Student: The target is a PqqD family peptide modification chaperone from Desulfovibrionaceae: MSWFKKRAPHPVIPRAQALNMVPVRSTEVRAETTAEGVVRLSYPLAVKPWFGRLADRVGLWDGRPMIKRLELDEMGGFVWERIDGERSVRRIAEEFAAHYGLQAREAELGVTAFIKDIGQRGLLGLREPV

The starting binder is a nanobody: QVQLVESGGGLVQAGGSLRLSCAASGSISSNNEMGWYRQAPGKQRELVATITSGGSTNYADSVKGRFTISRDNAKNTVYLQMNSLKPEDTAVYYCRHVQKGSIISIAYWGQGTQVTVSS

Here is the predicted structure of the unmutated complex.
Amino acid sequence: MSWFKKRAPHPVIPRAQALNMVPVRSTEVRAETTAEGVVRLSYPLAVKPWFGRLADRVGLWDGRPMIKRLELDEMGGFVWERIDGERSVRRIAEEFAAHYGLQAREAELGVTAFIKDIGQRGLLGLREPV
Amino acid sequence: QVQLVESGGGLVQAGGSLRLSCAASGSISSNNEMGWYRQAPGKQRELVATITSGGSTNYADSVKGRFTISRDNAKNTVYLQMNSLKPEDTAVYYCRHVQKGSIISIAYWGQGTQVTVSS
Repeated sequence: MSWFKKRAPHPVIPRAQALNMVPVRSTEVRAETTAEGVVRLSYPLAVKPWFGRLADRVGLWDGRPMIKRLELDEMGGFVWERIDGERSVRRIAEEFAAHYGLQAREAELGVTAFIKDIGQRGLLGLREPV
Repeated sequence: QVQLVESGGGLVQAGGSLRLSCAASGSISSNNEMGWYRQAPGKQRELVATITSGGSTNYADSVKGRFTISRDNAKNTVYLQMNSLKPEDTAVYYCRHVQKGSIISIAYWGQGTQVTVSS
């Protein structure tokens, strides 16, 4: 009996199917553009217990939820702006390639890697196309 | 998720020294840049110093010769040794961590640590 085994809800999605998914921004993310045109995302993050205890000892954290900020480079900002709950990953990658003059394969790899990264951080989710 | 914890700030008299530390944890790429920025009340955040994972450094003119940035890659920690501190160094100091993707990069910020230089 394996009581700790976590199963994936479904098999690994083929790449073509993953490109058809539609990214949707988390409602907890605030986005703003800085004076230099940089997209800044702000979101709440629960601090892991050991991390919070370390920060407490050095006087950096008083136990309240931390607001985390990250900034996207120009290309990341371009992609983020197209995460609208309507465009598929493929559509975003095509627009990215066309705008920056990239080969389609490189744009797909860059955009999918970016979306995986920020999705794993809880800043967006993926839904199936309608 | 990258978490950044700054430490080492405080109150110090002009001419004194402080050492800031910033530990990064979570999903850390091997190709990254870490650094320190600062923001005084009513002013924009400004660069203080950066260091790449390969050890290349960059400093603001206002701190050259007084501040030294270093890093411990095994601990994912960056340090800022601040010597000959002046009242104009008073600010909140923020750690910044830039993770490099193949095409797209993401920068993360710490919560900041206060440095106050009196007199």

Where do they meet?

Tutor: All the structures and outcomes here are predictions from modeled complexes, not measurements. Numbering runs sequentially along each chain, with no antibody scheme.

The binder's CDR3 loop lays Ile103, Ile104 and Ile106 on a hydrophobic patch that includes target Leu70, Leu72, Met75, Phe96 and Phe114. Binder Ser105, Ala107 and framework Trp109 use their backbones to hydrogen-bond along target Asp73, Glu71 and Arg69. Nearby are the target's charged Lys68, Glu106, Asp117 and Arg121.

Student: With that design as the baseline, what do I103R and I104V do together?

Tutor: Both isoleucines touch target Met75 and Phe96; Ile103 also reaches Glu106, and Ile104 reaches Gly76 and Phe114. Predicted binding is far weaker, and the mutant cannot be placed reliably. A charge on this greasy patch may be costly, but the two effects cannot be separated.

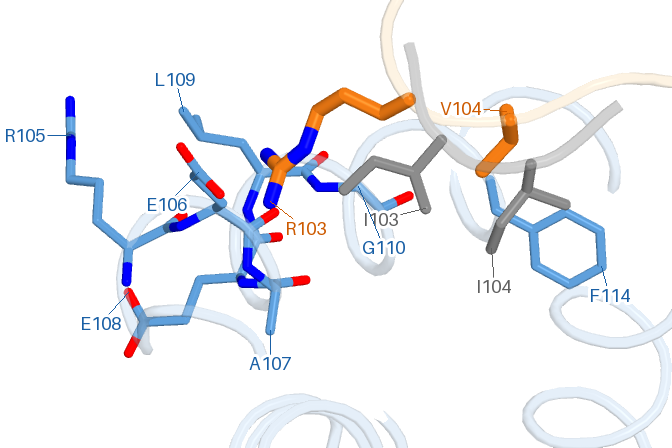
I103R and I104V laid onto the baseline pose near target Glu106 and Phe114, with old side chains gray, new ones orange and target residues blue. Here and below, any dashes link polar atoms that lie close in one sampled model; some don't hold up in repeat predictions, and the text doesn't count them.

Student: What about I104H alone?

Tutor: Ile104 sits against target Met75, Gly76, Phe96 and Phe114. The mutant scores below the baseline. Its pose is uncertain, so I can only infer that, in this loop, polar histidine fails to make up for isoleucine's packing.

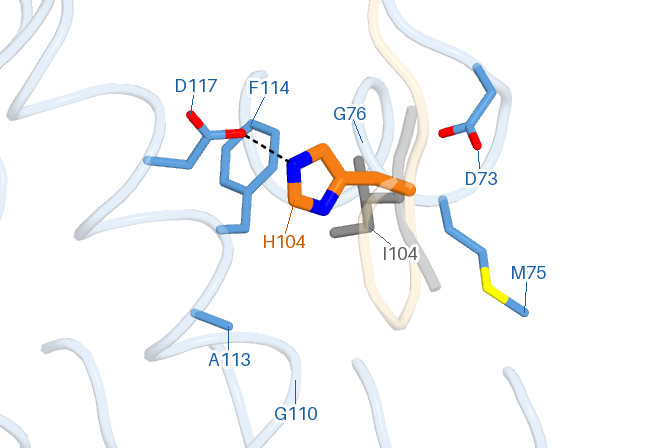
I104H near target Met75, Phe114 and Asp117.

Student: And S102Y with Y108E, both in CDR3?

Tutor: Ser102 only grazes target Gly110, while Tyr108 rests on target Leu70 and Arg121 and hydrogen-bonds to the latter. The pair is computed to be favorable and becomes the baseline.

Tyr102 covers target Glu106, Leu109 and Gly110. Glu108 still touches Leu70 and forms salt bridges with target Lys68 and Arg121, and binder Gln99 gains hydrogen bonds to target Asp117 and Arg121. Broader packing and matched charges could both contribute.

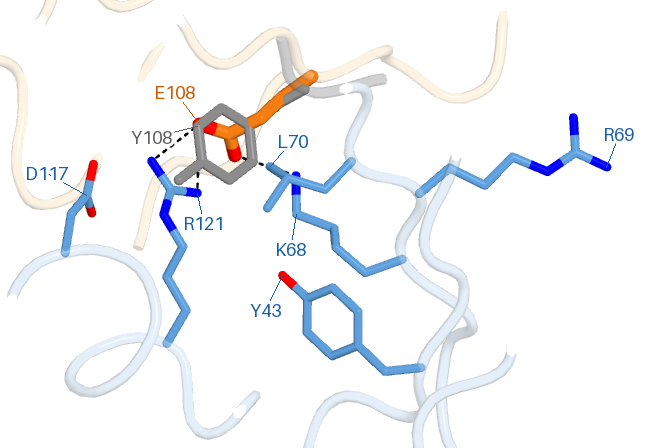
Y108E near target Lys68, Leu70 and Arg121.

Student: How does I104L fare?

Tutor: Ile104 still lies on target Met75, Gly76, Phe96 and Phe114. Leucine is strongly disfavored by the calculation. It keeps those neighbors and adds Gly110, but binder Val2 loses a backbone hydrogen bond to target Lys68, and binder Ile106 leaves target Leu72. Perhaps the different branching shifts how the binder sits.

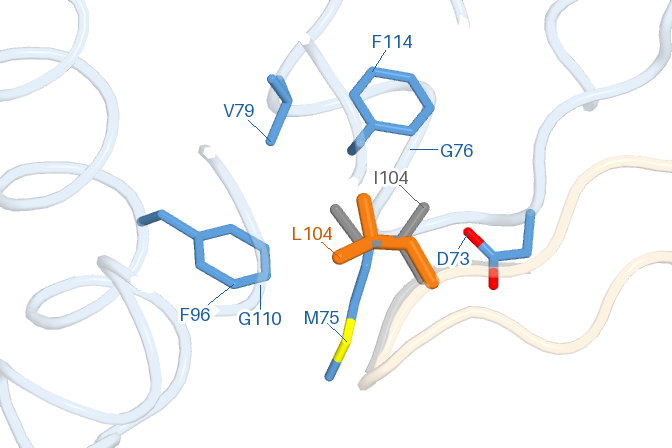
I104L among target Met75, Phe96, Gly110 and Phe114.

Student: What happens with Y102H and I106L?

Tutor: Tyr102 contacts target Glu106, Leu109 and Gly110, and binder Ile106 contacts target Leu70, Leu72 and Phe114. Predicted binding is about the same, so the baseline stays. His102 gives up Glu106 and Leu106 gives up Leu72, which suggests neither contact is essential here.

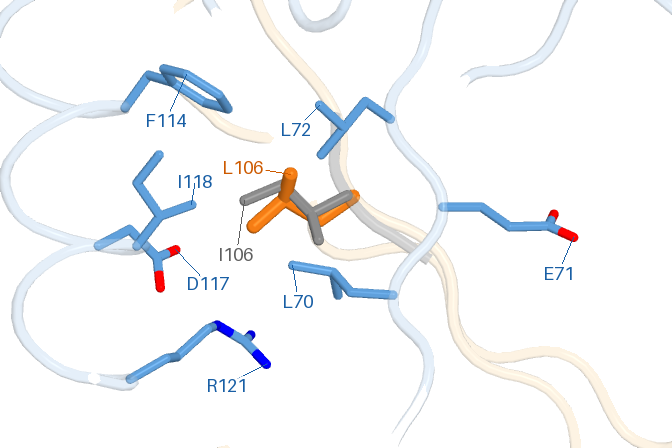
I106L beside target Leu70, Leu72 and Phe114.

Student: And S105N?

Tutor: Ser105 holds target Asp73 through backbone hydrogen bonds. The mutant scores level with the baseline and is not kept. Those bonds persist, as they need no particular side chain, although binder Ile106 loses touch with target Leu72.

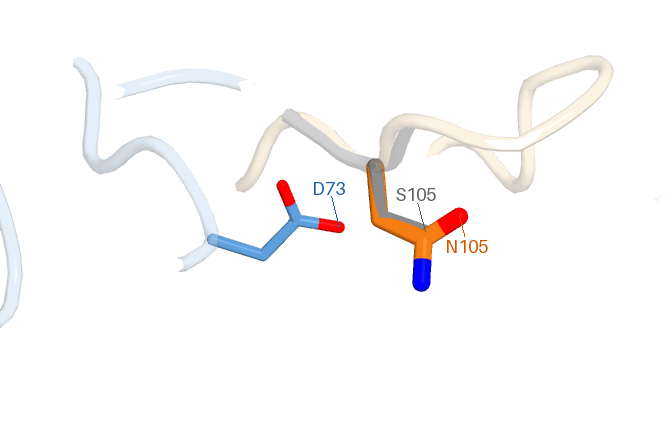
S105N beside target Asp73.

Student: What does E108L do?

Tutor: Binder Glu108 pairs with target Lys68 and Arg121 and touches Leu70. The substitution is computed to be unfavorable. Leucine retains the Leu70 contact but cannot form salt bridges. Other contacts shift too, but the lost charge is the likeliest cause.

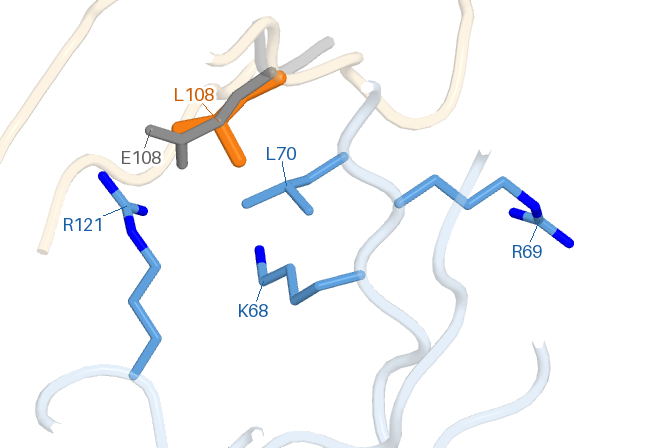
E108L near target Lys68, Leu70 and Arg121.

Student: How about Y102D with S105L?

Tutor: Tyr102 lies on target Glu106, Leu109 and Gly110, and Ser105 bonds to target Asp73. Predicted binding is weaker. Asp102 finds no lasting partner, Leu105 keeps the backbone bonds and leans on Asp73, and binder Gln99 loses its bonds to target Asp117 and Arg121. An acid near target Glu106 may be repelled, though either substitution could be responsible.

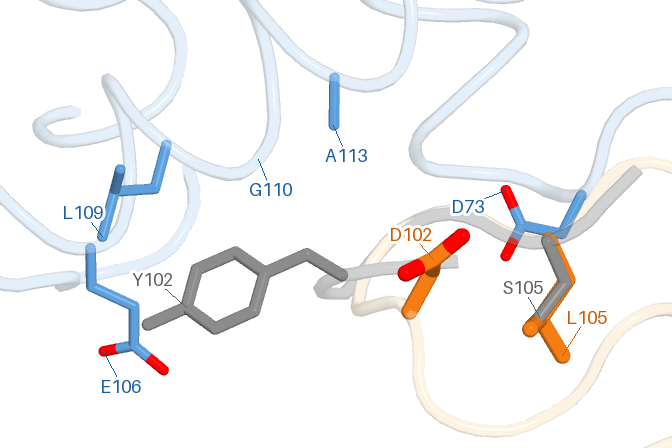
Y102D and S105L with target Asp73, Glu106 and Leu109.

Student: And S105K by itself?

Tutor: Ser105 again starts with its backbone bonded to target Asp73. This mutant scores below the baseline. Lysine keeps those bonds but forms no salt bridge with the aspartate. Binder Gln99 loses its hydrogen bonds and Tyr102 trades target Glu106 for Ala113, so the cost may come from a shift of the loop.

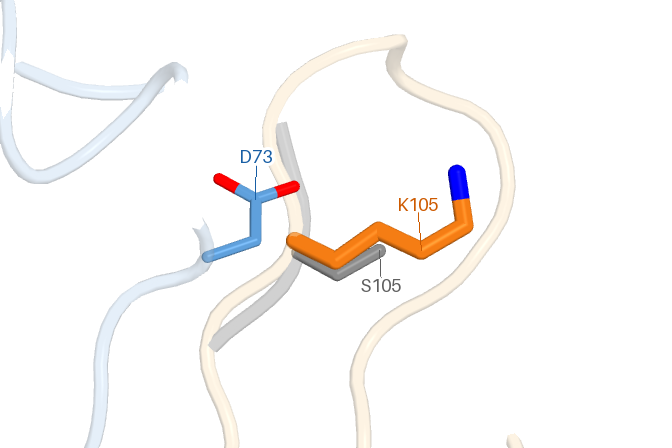
S105K beside target Asp73.

Student: What about Y102H with S105G?

Tutor: Tyr102 covers the target helix at Glu106, Leu109 and Gly110, while Ser105 meets target Asp73. The calculation disfavors the pair. Gly105 preserves the backbone bonds, but His102 has no stable contact, binder Gln99 releases target Arg121, and binder Ile104 and Ile106 lose some packing. Since His102 is tolerated alongside I106L, glycine's flexibility is a suspect, though it is not isolated.

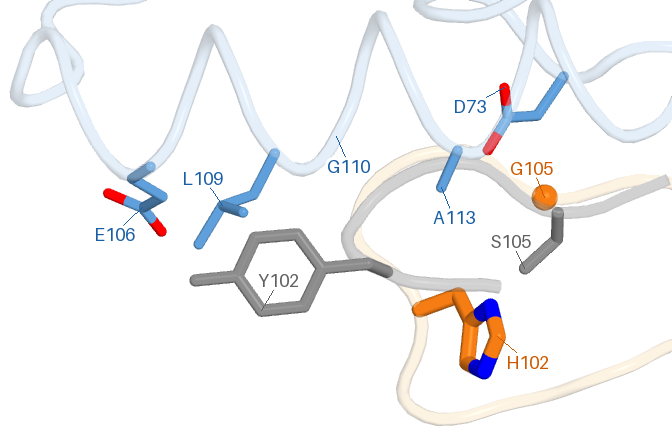
Y102H and S105G with target Asp73, Leu109 and Gly110.

Student: And S105V?

Tutor: The serine's partner is still target Asp73. With valine, predicted binding is weaker. It keeps the backbone bonds and adds packing against Asp73, yet binder Gln99 loses its hydrogen bonds and Tyr102 leaves target Glu106. As with lysine, the harm seems to arise elsewhere in the loop.

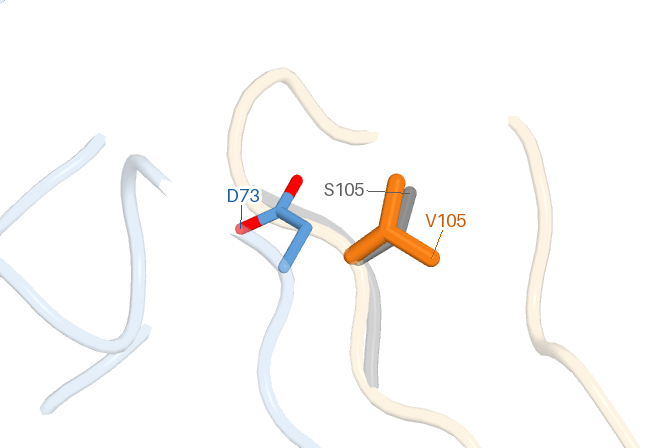
S105V beside target Asp73.

Student: What does A107L change?

Tutor: Binder Ala107 pairs backbone to backbone with target Glu71. The substitution is computed to be roughly neutral, and alanine stays. Leucine keeps the bond and rests against Glu71, while binder Ile106 loses target Leu72, so gain and loss may cancel.

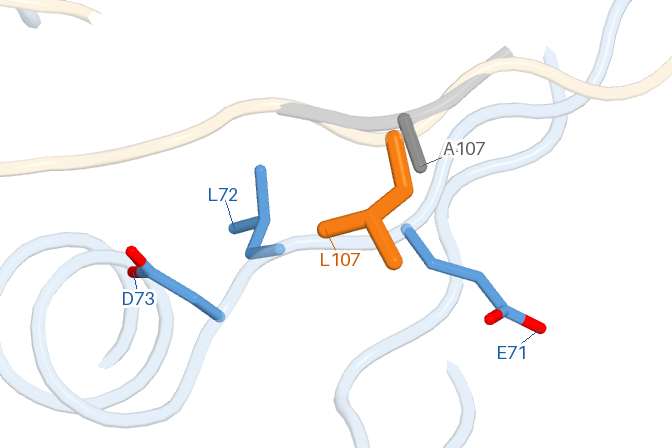
A107L along target Glu71, Leu72 and Asp73.

Student: What about I104H on the current baseline?

Tutor: Ile104 contacts target Met75, Gly76, Phe96 and Phe114. This time histidine is favored by the calculation, and it joins S102Y and Y108E in the baseline.

His104 touches target Ala113 and Phe114 and hydrogen-bonds to Asp117. Binder Tyr102 also gains Ala113, while binder Ile106 leaves Phe114. The same substitution is unfavorable in the starting design, so its value depends on S102Y, Y108E or both. They may position the loop so that histidine can reach a polar partner.

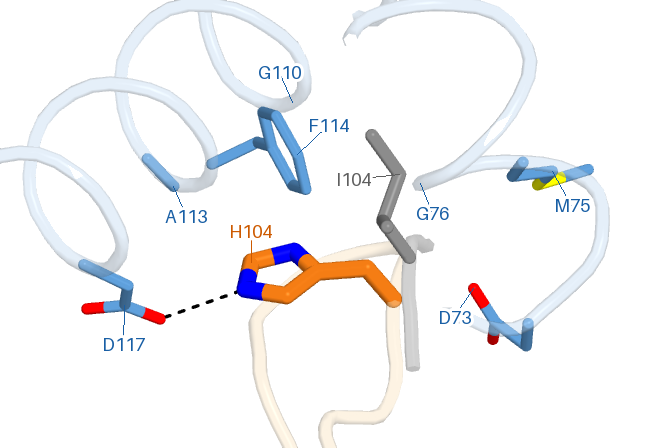
I104H near target Ala113, Phe114 and Asp117.

Student: How do Q99R and S105R fare together?

Tutor: Gln99, in CDR3, hydrogen-bonds to target Asp117 and Arg121, and Ser105 to target Asp73. The mutant scores far below the baseline. Arg99 forms a salt bridge with Asp117 but sits close to the positive Arg121, while Arg105 keeps the backbone bonds. Repulsion is plausible, but lysine's result at 105 suggests that Arg105 could share the blame.

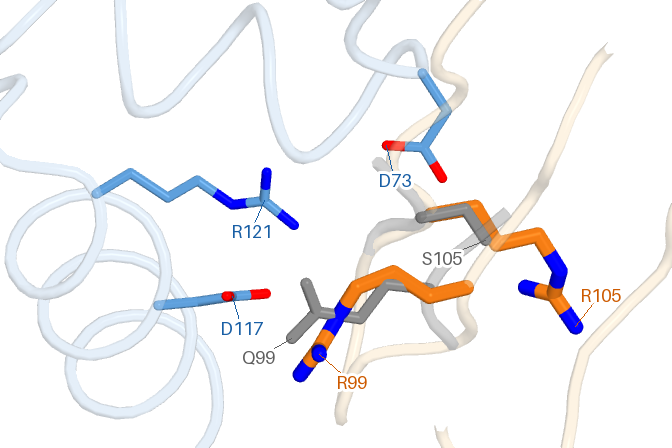
Q99R and S105R with target Asp73, Asp117 and Arg121.

Student: And N31I with E108Y?

Tutor: Asn31, in CDR1, has no persistent contact with the target. Binder Glu108 now touches target Leu70 and forms a salt bridge with Arg121. Predicted binding is much weaker. Ile31 also finds no partner, and Tyr108 packs against both residues but replaces the salt bridge with a hydrogen bond. Together with E108L, this points to the missing charge, although N31I could matter indirectly.

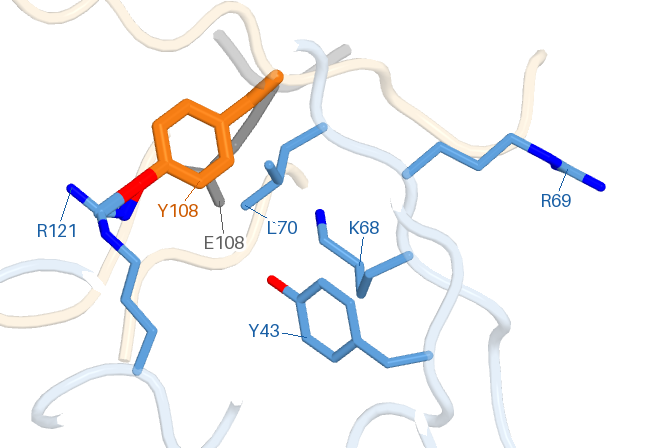
E108Y near target Lys68, Leu70 and Arg121.

Student: What happens with Y102N and S105Y?

Tutor: Tyr102 now rests on target Leu109, Gly110 and Ala113, and Ser105 bonds to target Asp73. The pair is computed to be highly unfavorable. No dependable pose emerges, so contacts cannot explain it; lost packing at 102 and added bulk at 105 are both candidates.

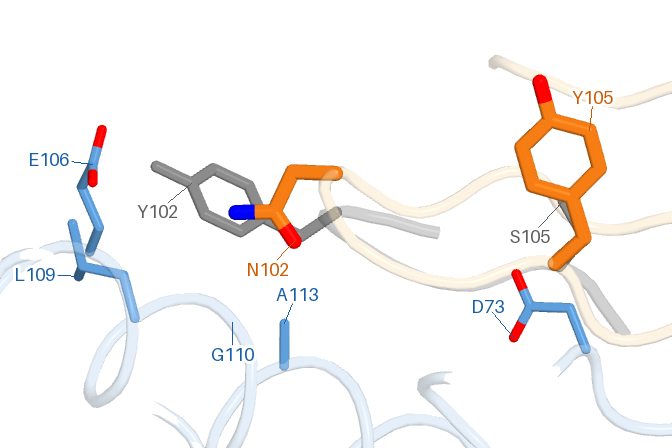
Y102N and S105Y with target Asp73, Leu109 and Ala113.

Student: And I103Y?

Tutor: Ile103 touches target Met75, Phe96 and Gly110. The mutant scores above the baseline and replaces it. Tyr103 keeps those contacts, extends to target Leu102 and Glu106, and hydrogen-bonds to that glutamate, although binder Tyr102 loses Gly110 and Ala113. The ring probably suits the hydrophobic patch while the hydroxyl suits its polar rim.

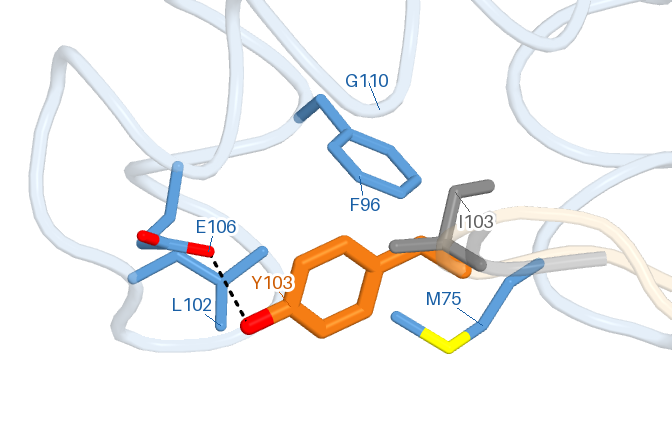
I103Y among target Met75, Phe96, Leu102 and Glu106.

Student: Which design comes out best overall?

Tutor: The one carrying S102Y, I103Y, I104H and Y108E. Its interface is modeled with confidence, and its predicted binding is far stronger than the starting design's: QVQLVESGGGLVQAGGSLRLSCAASGSISSNNEMGWYRQAPGKQRELVATITSGGSTNYADSVKGRFTISRDNAKNTVYLQMNSLKPEDTAVYYCRHVQKGYYHSIAEWGQGTQVTVSS

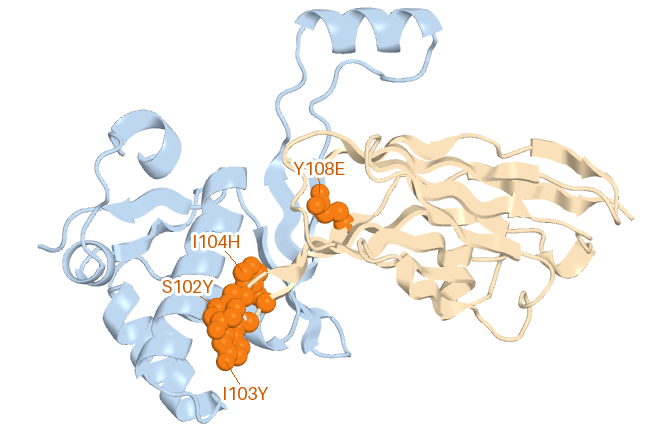
The final complex, with the target pale blue, the binder pale orange and the substituted side chains as orange spheres.

Student: So what does this target want from a binder?

Tutor: The predictions favor a CDR3 that covers the hydrophobic patch and engages the charges around it. That means tyrosine at 102 against target Leu109, and tyrosine at 103 over Met75 and Phe96, both bonding to target Glu106. Histidine at 104 reaches target Asp117, but is favored only in the loop carrying Tyr102 and Glu108. Binder position 106 suits an aliphatic side chain near target Leu70, and 108 an acid facing target Lys68 and Arg121.

They also favor keeping neutral Gln99 between target Asp117 and Arg121, and the backbone bonds from binder 105 and 107 to target Asp73 and Glu71. Serine or asparagine serves at 105, and leucine at 107 offers no advantage over alanine.

They disfavor leucine at 104, lysine or valine at 105, and removing the charge at 108. Arginine at 99 or 103 and aspartate or asparagine at 102 also look risky, though that evidence comes only from paired substitutions.